The target was AseR, an HTH-type (helix-turn-helix) transcriptional repressor from Gammaproteobacteria.

Target sequence: MDARSTVPEYEIDEPSAGFSPIVLFRALSDELRLITLLLIRRERELCVCELTEAFEVSQPKVSRHLAILRDTGLVATERRGQWVYYSINPDLPAWVLRVLDETAAHNEALIQSPLAKLGALAERSAPRCS

The starting design was a 77-residue minibinder: GTLELLPPYAYEPFARYTTDLGDTYYFFNDQYGEPPDPETGLYTFTYIDDNDEEEEFTARSMEEALRIRIREIERRQ

The two are predicted to dock like this:
């Protein structure tokens, strides 16, 4: 019943490898992960403390879901001193980015509150954990 | 079970433990870079499971935290 051979063919992106739609949609089926991905896509990069500030959930919960996103290949990490910054994996094929962009464009209310909190944070200081 | 130590970055888990049944636990040092409780000498840690359920606990070090909680996790299996 759960056959990996059902992974669809998709458009050839430049040098990047393909990405499994099943992996993508499974990752997106959790509200926190979806909003997190959309925020990272819009802000280009975010760290755990910025995301924790934007949400009404614990830092361990945010970090666990970031670990899931990283393990799928949807986000990449960069160490800067004691902090880890998360960005959209630059090797993702364009169709994945289009899914994220279309979702954001048609569901603005979904990210309105956390985005507003991130905007206020950016106005006070550079977007990094402190 | 399998224990994986992770780089000790701020607000990141310092370890991940996966039981033989596939249950995964992430461990956090809630006081990263902070001194221990001056009255007890203990640090506060948290672990979170696959259901987003968290539990705080105390220990003298990250190593002790892992030893104690992994033993408890395995005893409940």

The site on the target comprised a helix running from Gln59 to Asp71, the nearby Ser58 and Val48, and a pair of strands with their connecting turn, from Arg79 to Tyr86. The binder met it with a sheet and neighboring loops. All structures and outcomes described here were computed, and none was measured. Each trial made one swap in the working design, the best-ranked binder up to that point, and was compared with it.

## Trial 1: F28Y

Binder Phe28, in the third strand, rested against target Pro60 and Ser63. With F28Y, the design ranked worse. Tyrosine kept those contacts and added a hydrogen bond to Ser63, but the salt bridge from binder Arg16 to target Asp71 disappeared, along with contacts from binder Tyr11 and Glu54. Making room for the hydroxyl may have shifted the binder at a cost the new bond could not repay.

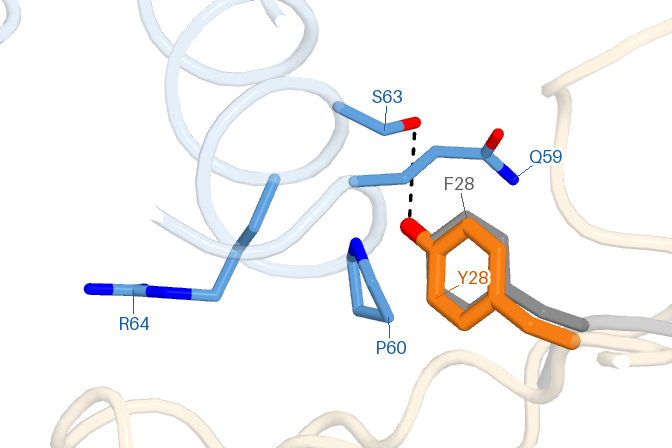
The F28Y swap near target Gln59, Pro60, Ser63 and Arg64, with the old side chain in gray, the new one in orange and target residues in blue. Dashes in these pictures mark polar contacts in a single prediction; only those that persist from model to model count as bonds in the text.

## Trial 2: F28H

F28H put a smaller, more polar ring in place of the same phenylalanine, beside target Pro60 and Ser63. The result ranked lower than the working design. Histidine reached only Pro60, binder Asp50 lost its salt bridge to target Arg64, and the binder's Tyr11 backbone let go of target Gln59. Histidine probably covered this patch less well than a nonpolar ring.

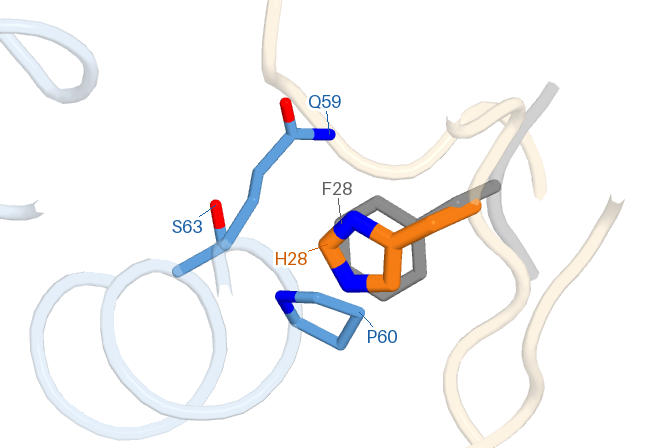
F28H beside target Gln59, Pro60 and Ser63.

## Trial 3: Y11G

Tyr11, in a binder loop, lay against target Val48, Cys49, Gln59 and Trp83, and its backbone hydrogen-bonded to Gln59 and Ser63. Y11G removed its side chain. This ranked better and became the working design. Glycine only grazed the target, but neighboring binder Glu12 gained a hydrogen bond to target Ser63. Less bulk or a freer backbone may have let the loop settle more favorably, despite the contacts it gave up.

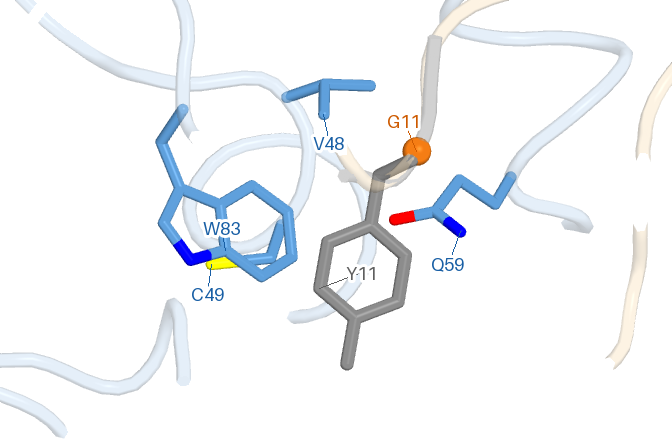
Y11G among target Val48, Cys49, Gln59 and Trp83.

## Trial 4: T18I

Binder Thr18, in the second strand, had no lasting contact with the target. T18I left the ranking about the same and was not kept. Isoleucine also stayed clear of the target, and since both side chains are beta-branched, the strand probably accepted either.

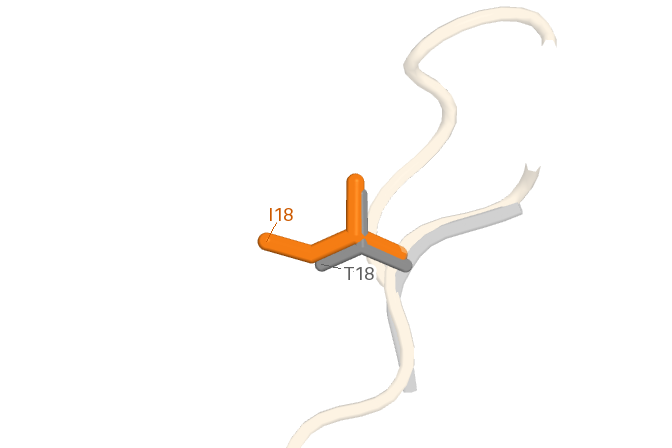
T18I, with no target residue close enough to be drawn.

## Trial 5: P13Q

P13Q replaced a proline in the binder's loop that only brushed target Ser63. The design ranked far worse. Glutamine lightly touched Ser63 and Ala67, while binder Ile48 and Glu54 came off target Pro60, and binder Tyr26 came off Ala67. Proline restricts the backbone, so its value probably lay in holding a loop shape that seated the rest of the binder.

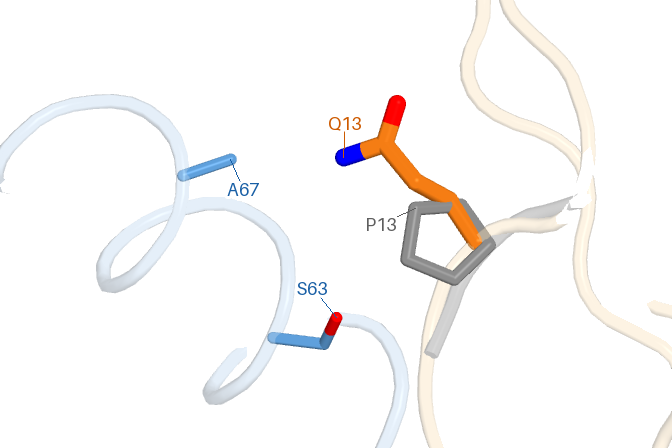
P13Q near target Ser63 and Ala67.

## Trial 6: E12F

Binder Glu12 hydrogen-bonded to target Ser63 and Tyr86 and leaned against Val84 and Tyr86. E12F ranked far lower. Phenylalanine retained only the Val84 contact, and binder Glu54 left target Pro60, though the binder's Gly11 backbone picked up a bond to Ser63. The likely problem was that a nonpolar ring could not accept hydrogen bonds from the target's hydroxyls as the carboxylate had.

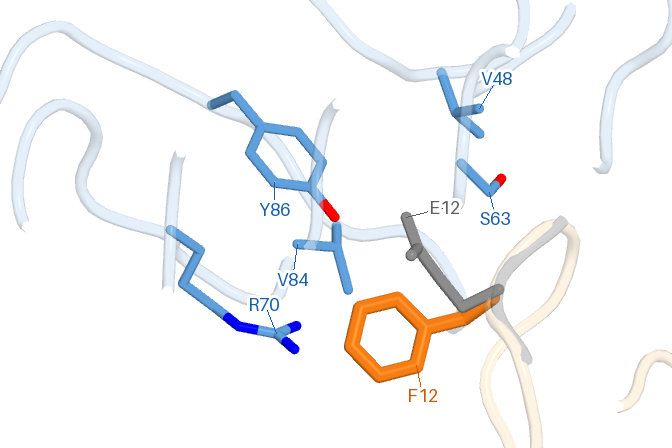
E12F among target Val48, Ser63, Arg70, Val84 and Tyr86.

## Trial 7: Y9N

Tyr9, in the same binder loop, lay across Arg79 and Val84 on the target's strands. After Y9N, the ranking was essentially unchanged, and the working design stood. Asparagine still touched Val84 but not Arg79, and binder Tyr32 slipped off target Gln82. Those contacts apparently contributed little.

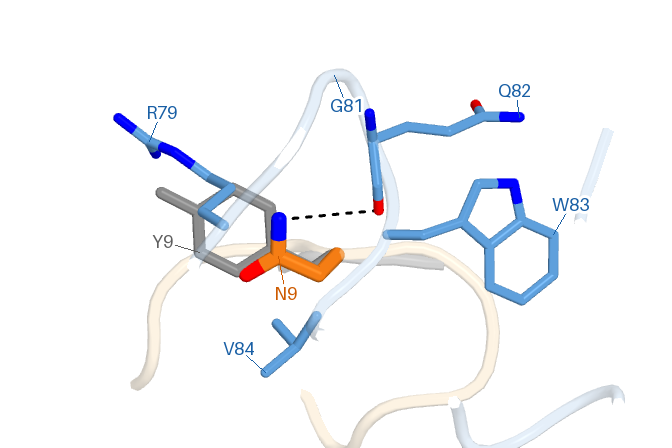
Y9N next to target Arg79, Gly81, Gln82, Trp83 and Val84.

## Trial 8: G11N

G11N put a side chain back on binder Gly11, which skimmed target Val48, Gln59, Ser63 and Trp83. It ranked worse than the glycine version. Asparagine pressed against Val48, Gln59 and Trp83 and bonded to Ser63 through its backbone, while binder Glu12 lost its own bond to Ser63. This resembled the arrangement with tyrosine, suggesting that a side chain here kept Glu12 from its more favorable position.

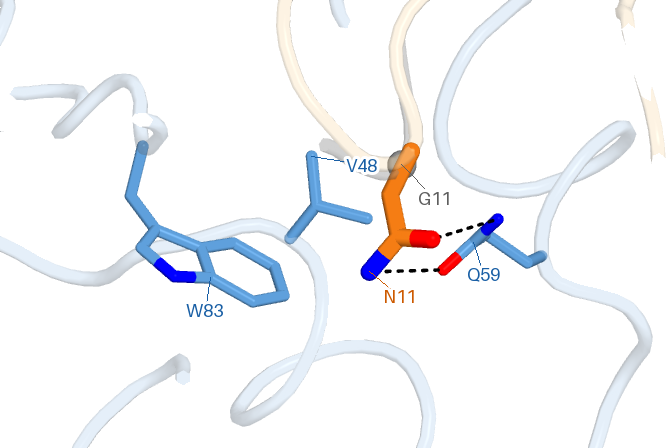
G11N beside target Val48, Gln59 and Trp83.

## Trial 9: E54L

In the binder's fifth strand, Glu54 hydrogen-bonded to target Ser58 and touched Pro60. A far lower ranking followed E54L. Leucine stayed against Pro60 but could not bond to Ser58, and binder Tyr32 lost its packing with target Gln82. The start of a helix often suits an acidic partner, and a nonpolar contact alone seemed a poor substitute.

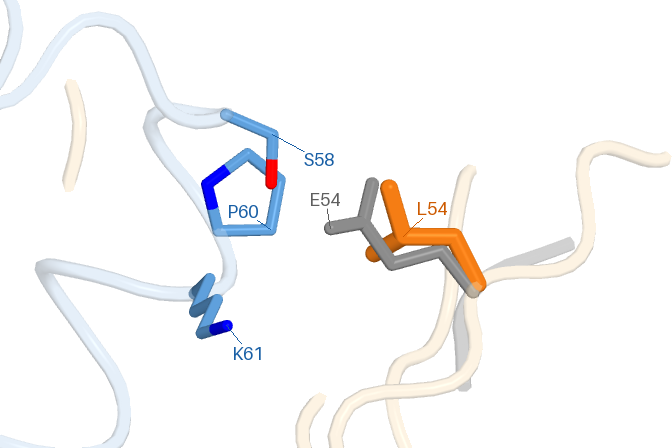
E54L near target Ser58, Pro60 and Lys61.

## Trial 10: F28L

F28L exchanged the binder ring lying on target Pro60 and Ser63 for a branched aliphatic side chain. The design ranked lower. Leucine touched only Pro60, and target Ser63 traded its bond with binder Glu12 for one with the Gly11 backbone. Together with tyrosine and histidine, this suggested that the spot favored phenylalanine's particular size and flat, nonpolar shape.

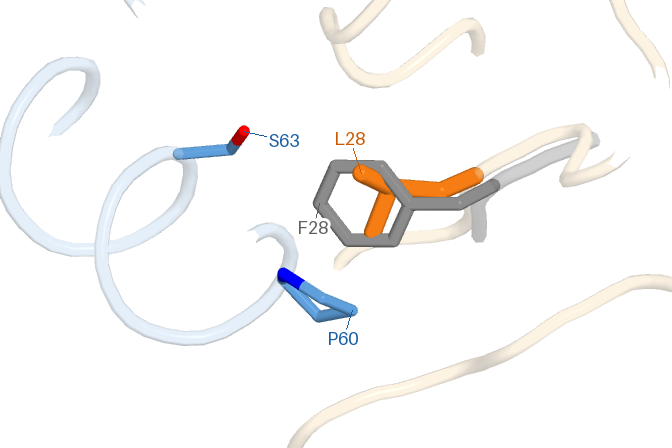
F28L against target Pro60 and Ser63.

## Trial 11: Y9F

Y9F took the hydroxyl off binder Tyr9, whose contacts were target Arg79 and Val84. It ranked about level with the working design and was not adopted. Phenylalanine held those contacts and also reached Gln82. With asparagine tolerated too, neither the hydroxyl nor the ring appeared essential here.

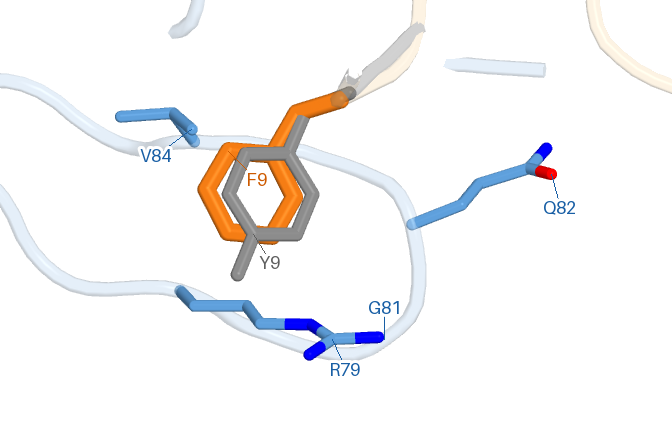
Y9F beside target Arg79, Gly81, Gln82 and Val84.

## Trial 12: I48M

Binder Ile48, in the fourth strand, nestled against Pro60, Lys61 and Arg64 of the target helix. With I48M, the design ranked far worse. Methionine touched the same residues, but binder Glu54 lost contact with target Pro60, as did binder Tyr32 with target Gln82. The contacts did not fully explain so large a drop; flexible methionine may have made a looser support than compact, beta-branched isoleucine.

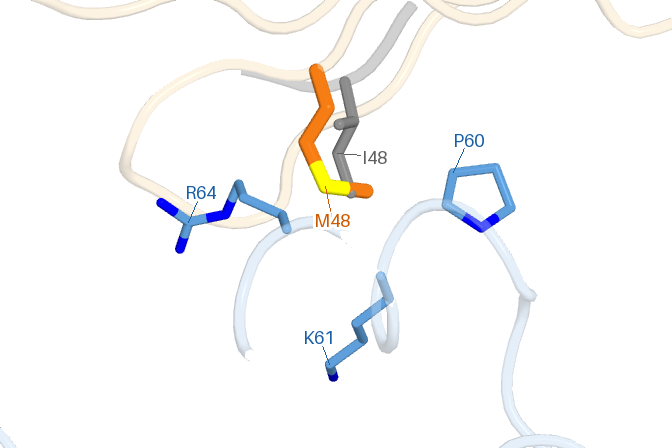
I48M against target Pro60, Lys61 and Arg64.

## Trial 13: E12Y

E12Y replaced the binder glutamate that bridged target Ser63 and Tyr86 and touched Val84. This ranked far below the working design. Tyrosine stayed on Val84 and hydrogen-bonded to target Arg70, but lost the glutamate's bonds, and the binder's Gly11 backbone took up Ser63. Binder Glu54 also left target Pro60, and binder Asp52 came near the like charge of target Asp30. As with phenylalanine, a bulky ring seemed unable to stand in for the carboxylate.

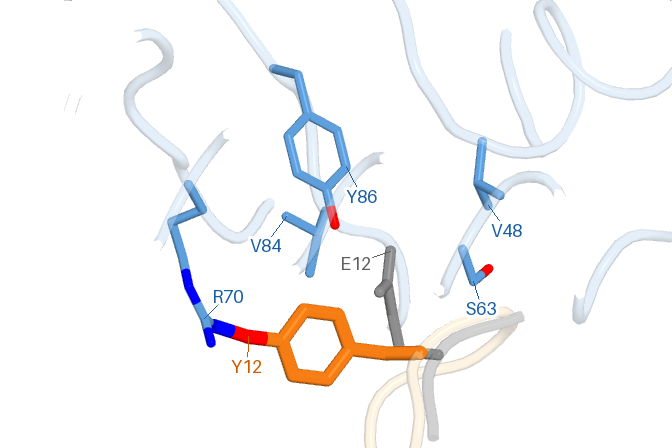
E12Y among target Val48, Ser63, Arg70, Val84 and Tyr86.

## Trial 14: Y32W

Tyr32, in another binder loop, rested on target Gln82. Y32W made no appreciable difference to the ranking, so tyrosine stayed. Tryptophan kept the contact and hydrogen-bonded to Gln82. A bond to a flexible glutamine at the edge of the site probably offered little advantage over bonding to water.

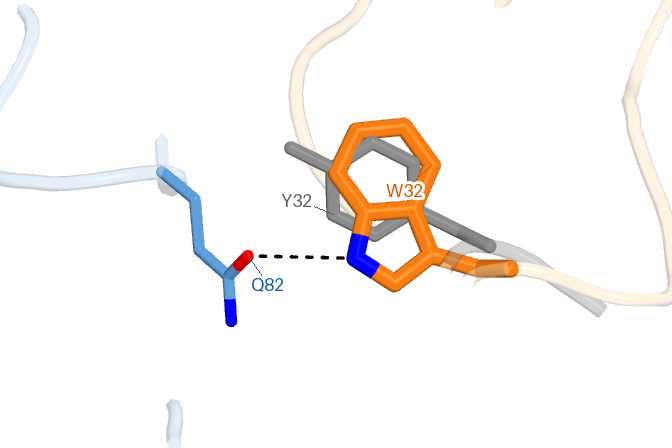
Y32W next to target Gln82.

## Trial 15: I48L

I48L moved the branch point of the binder side chain that met target Pro60, Lys61 and Arg64. The design ranked far lower. Leucine kept Lys61 and Arg64 but missed Pro60, which binder Glu54 also lost, while the binder's Gly11 backbone gained a bond to target Ser63. Since leucine and methionine are both hydrophobic and close to isoleucine in size, the preference likely came from shape and beta-branching.

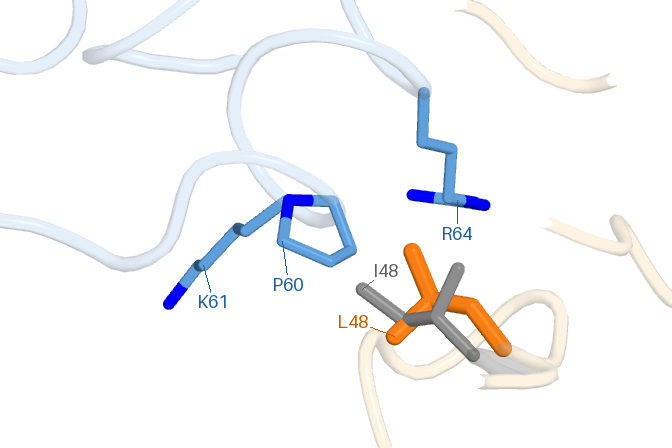
I48L near target Pro60, Lys61 and Arg64.

## Trial 16: D52L

Binder Asp52, in the fifth strand, formed a salt bridge with target Arg64, hydrogen-bonded to His65, and lay against Lys61 and His65. D52L ranked far worse. The binder adopted a different pose, with leucine against target Arg26, Ala27, Arg33 and Ile68 and its backbone bonded to Arg33. Losing an acid beside a basic patch may have unseated the original arrangement, and the new contacts reflected a shift of the whole binder.

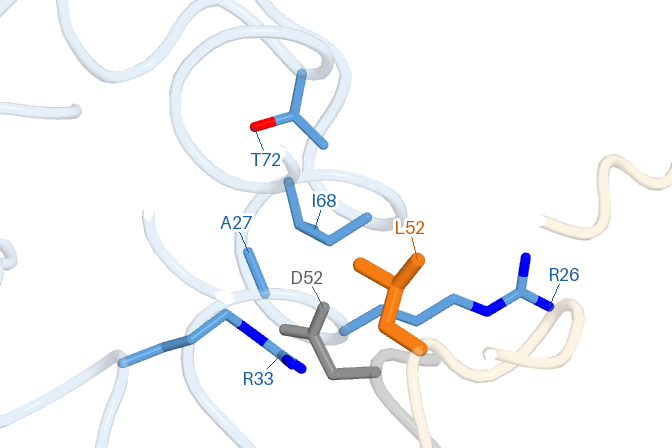
D52L with the old binder laid onto the new pose, near target Arg26, Ala27, Arg33, Ile68 and Thr72.

## Trial 17: A10G

Ala10, in the binder's loop, made a backbone-to-backbone hydrogen bond with target Gln82 and tucked against Gln82 and Trp83. A10G produced a design that ranked worse. The backbone bond survived but the packing did not, and binder Glu12 and Tyr32 lost their contacts with target Ser63 and Gln82, respectively. Removing the methyl group probably left a gap, and consecutive glycines may have made the loop too mobile.

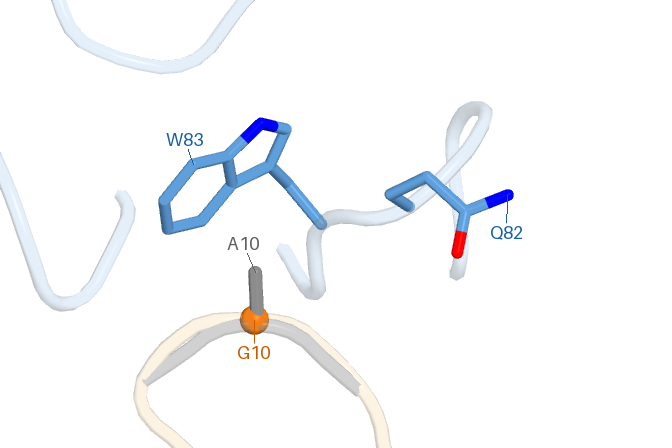
A10G beside target Gln82 and Trp83.

## Trial 18: Q31N

Binder Gln31, in the loop next to Tyr32, made no persistent contact with the target. Q31N, which shortened it by one carbon, ranked better and was carried forward. Asparagine did not engage the target either, so direct contacts could not explain the gain. It often suits turns and may have steadied this one.

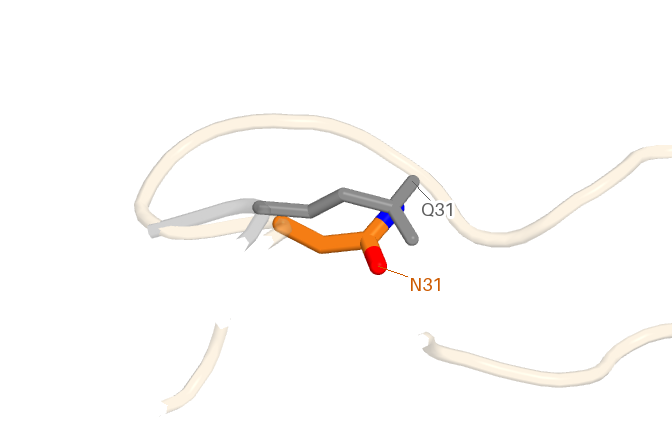
Q31N, with no target residue near enough to be shown.

## The final design

The best design overall combined Y11G and Q31N. It ranked far better than the start, and its interface was predicted with confidence.

Final sequence: GTLELLPPYAGEPFARYTTDLGDTYYFFNDNYGEPPDPETGLYTFTYIDDNDEEEEFTARSMEEALRIRIREIERRQ

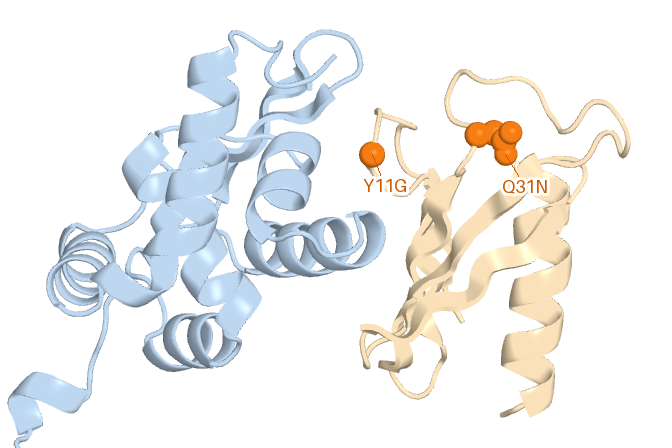
The whole final complex, with the target in pale blue, the binder in pale orange and the side chains that differ from the start as orange spheres.

## What this target wants from a binder

The predictions favored closely fitted nonpolar side chains around target Pro60: phenylalanine at binder position 28 and isoleucine at 48. Even similar replacements ranked lower, far lower at 48. Around that core they favored acidic side chains, with binder Glu12 bridging target Ser63 and Tyr86, Asp52 meeting Arg64 and His65, and Glu54 bonding to Ser58. Every aromatic or aliphatic replacement tried for these acids ranked far worse. Salt bridges from binder Asp50 to target Arg64 and from binder Arg16 to target Asp71 were also modelled, but those positions were not varied.

In the binder's loops, the predictions favored alanine at 10 against target Trp83, glycine at 11, proline at 13 and asparagine at 31, probably in large part for the backbone shapes they allowed. Binder positions 9, 18 and 32 were indifferent to the swaps tried. The changes to avoid were stripping the acids, reshaping the core, loosening the loop at 10 or 13, and filling position 11, where added contact with the target came with a lower rank.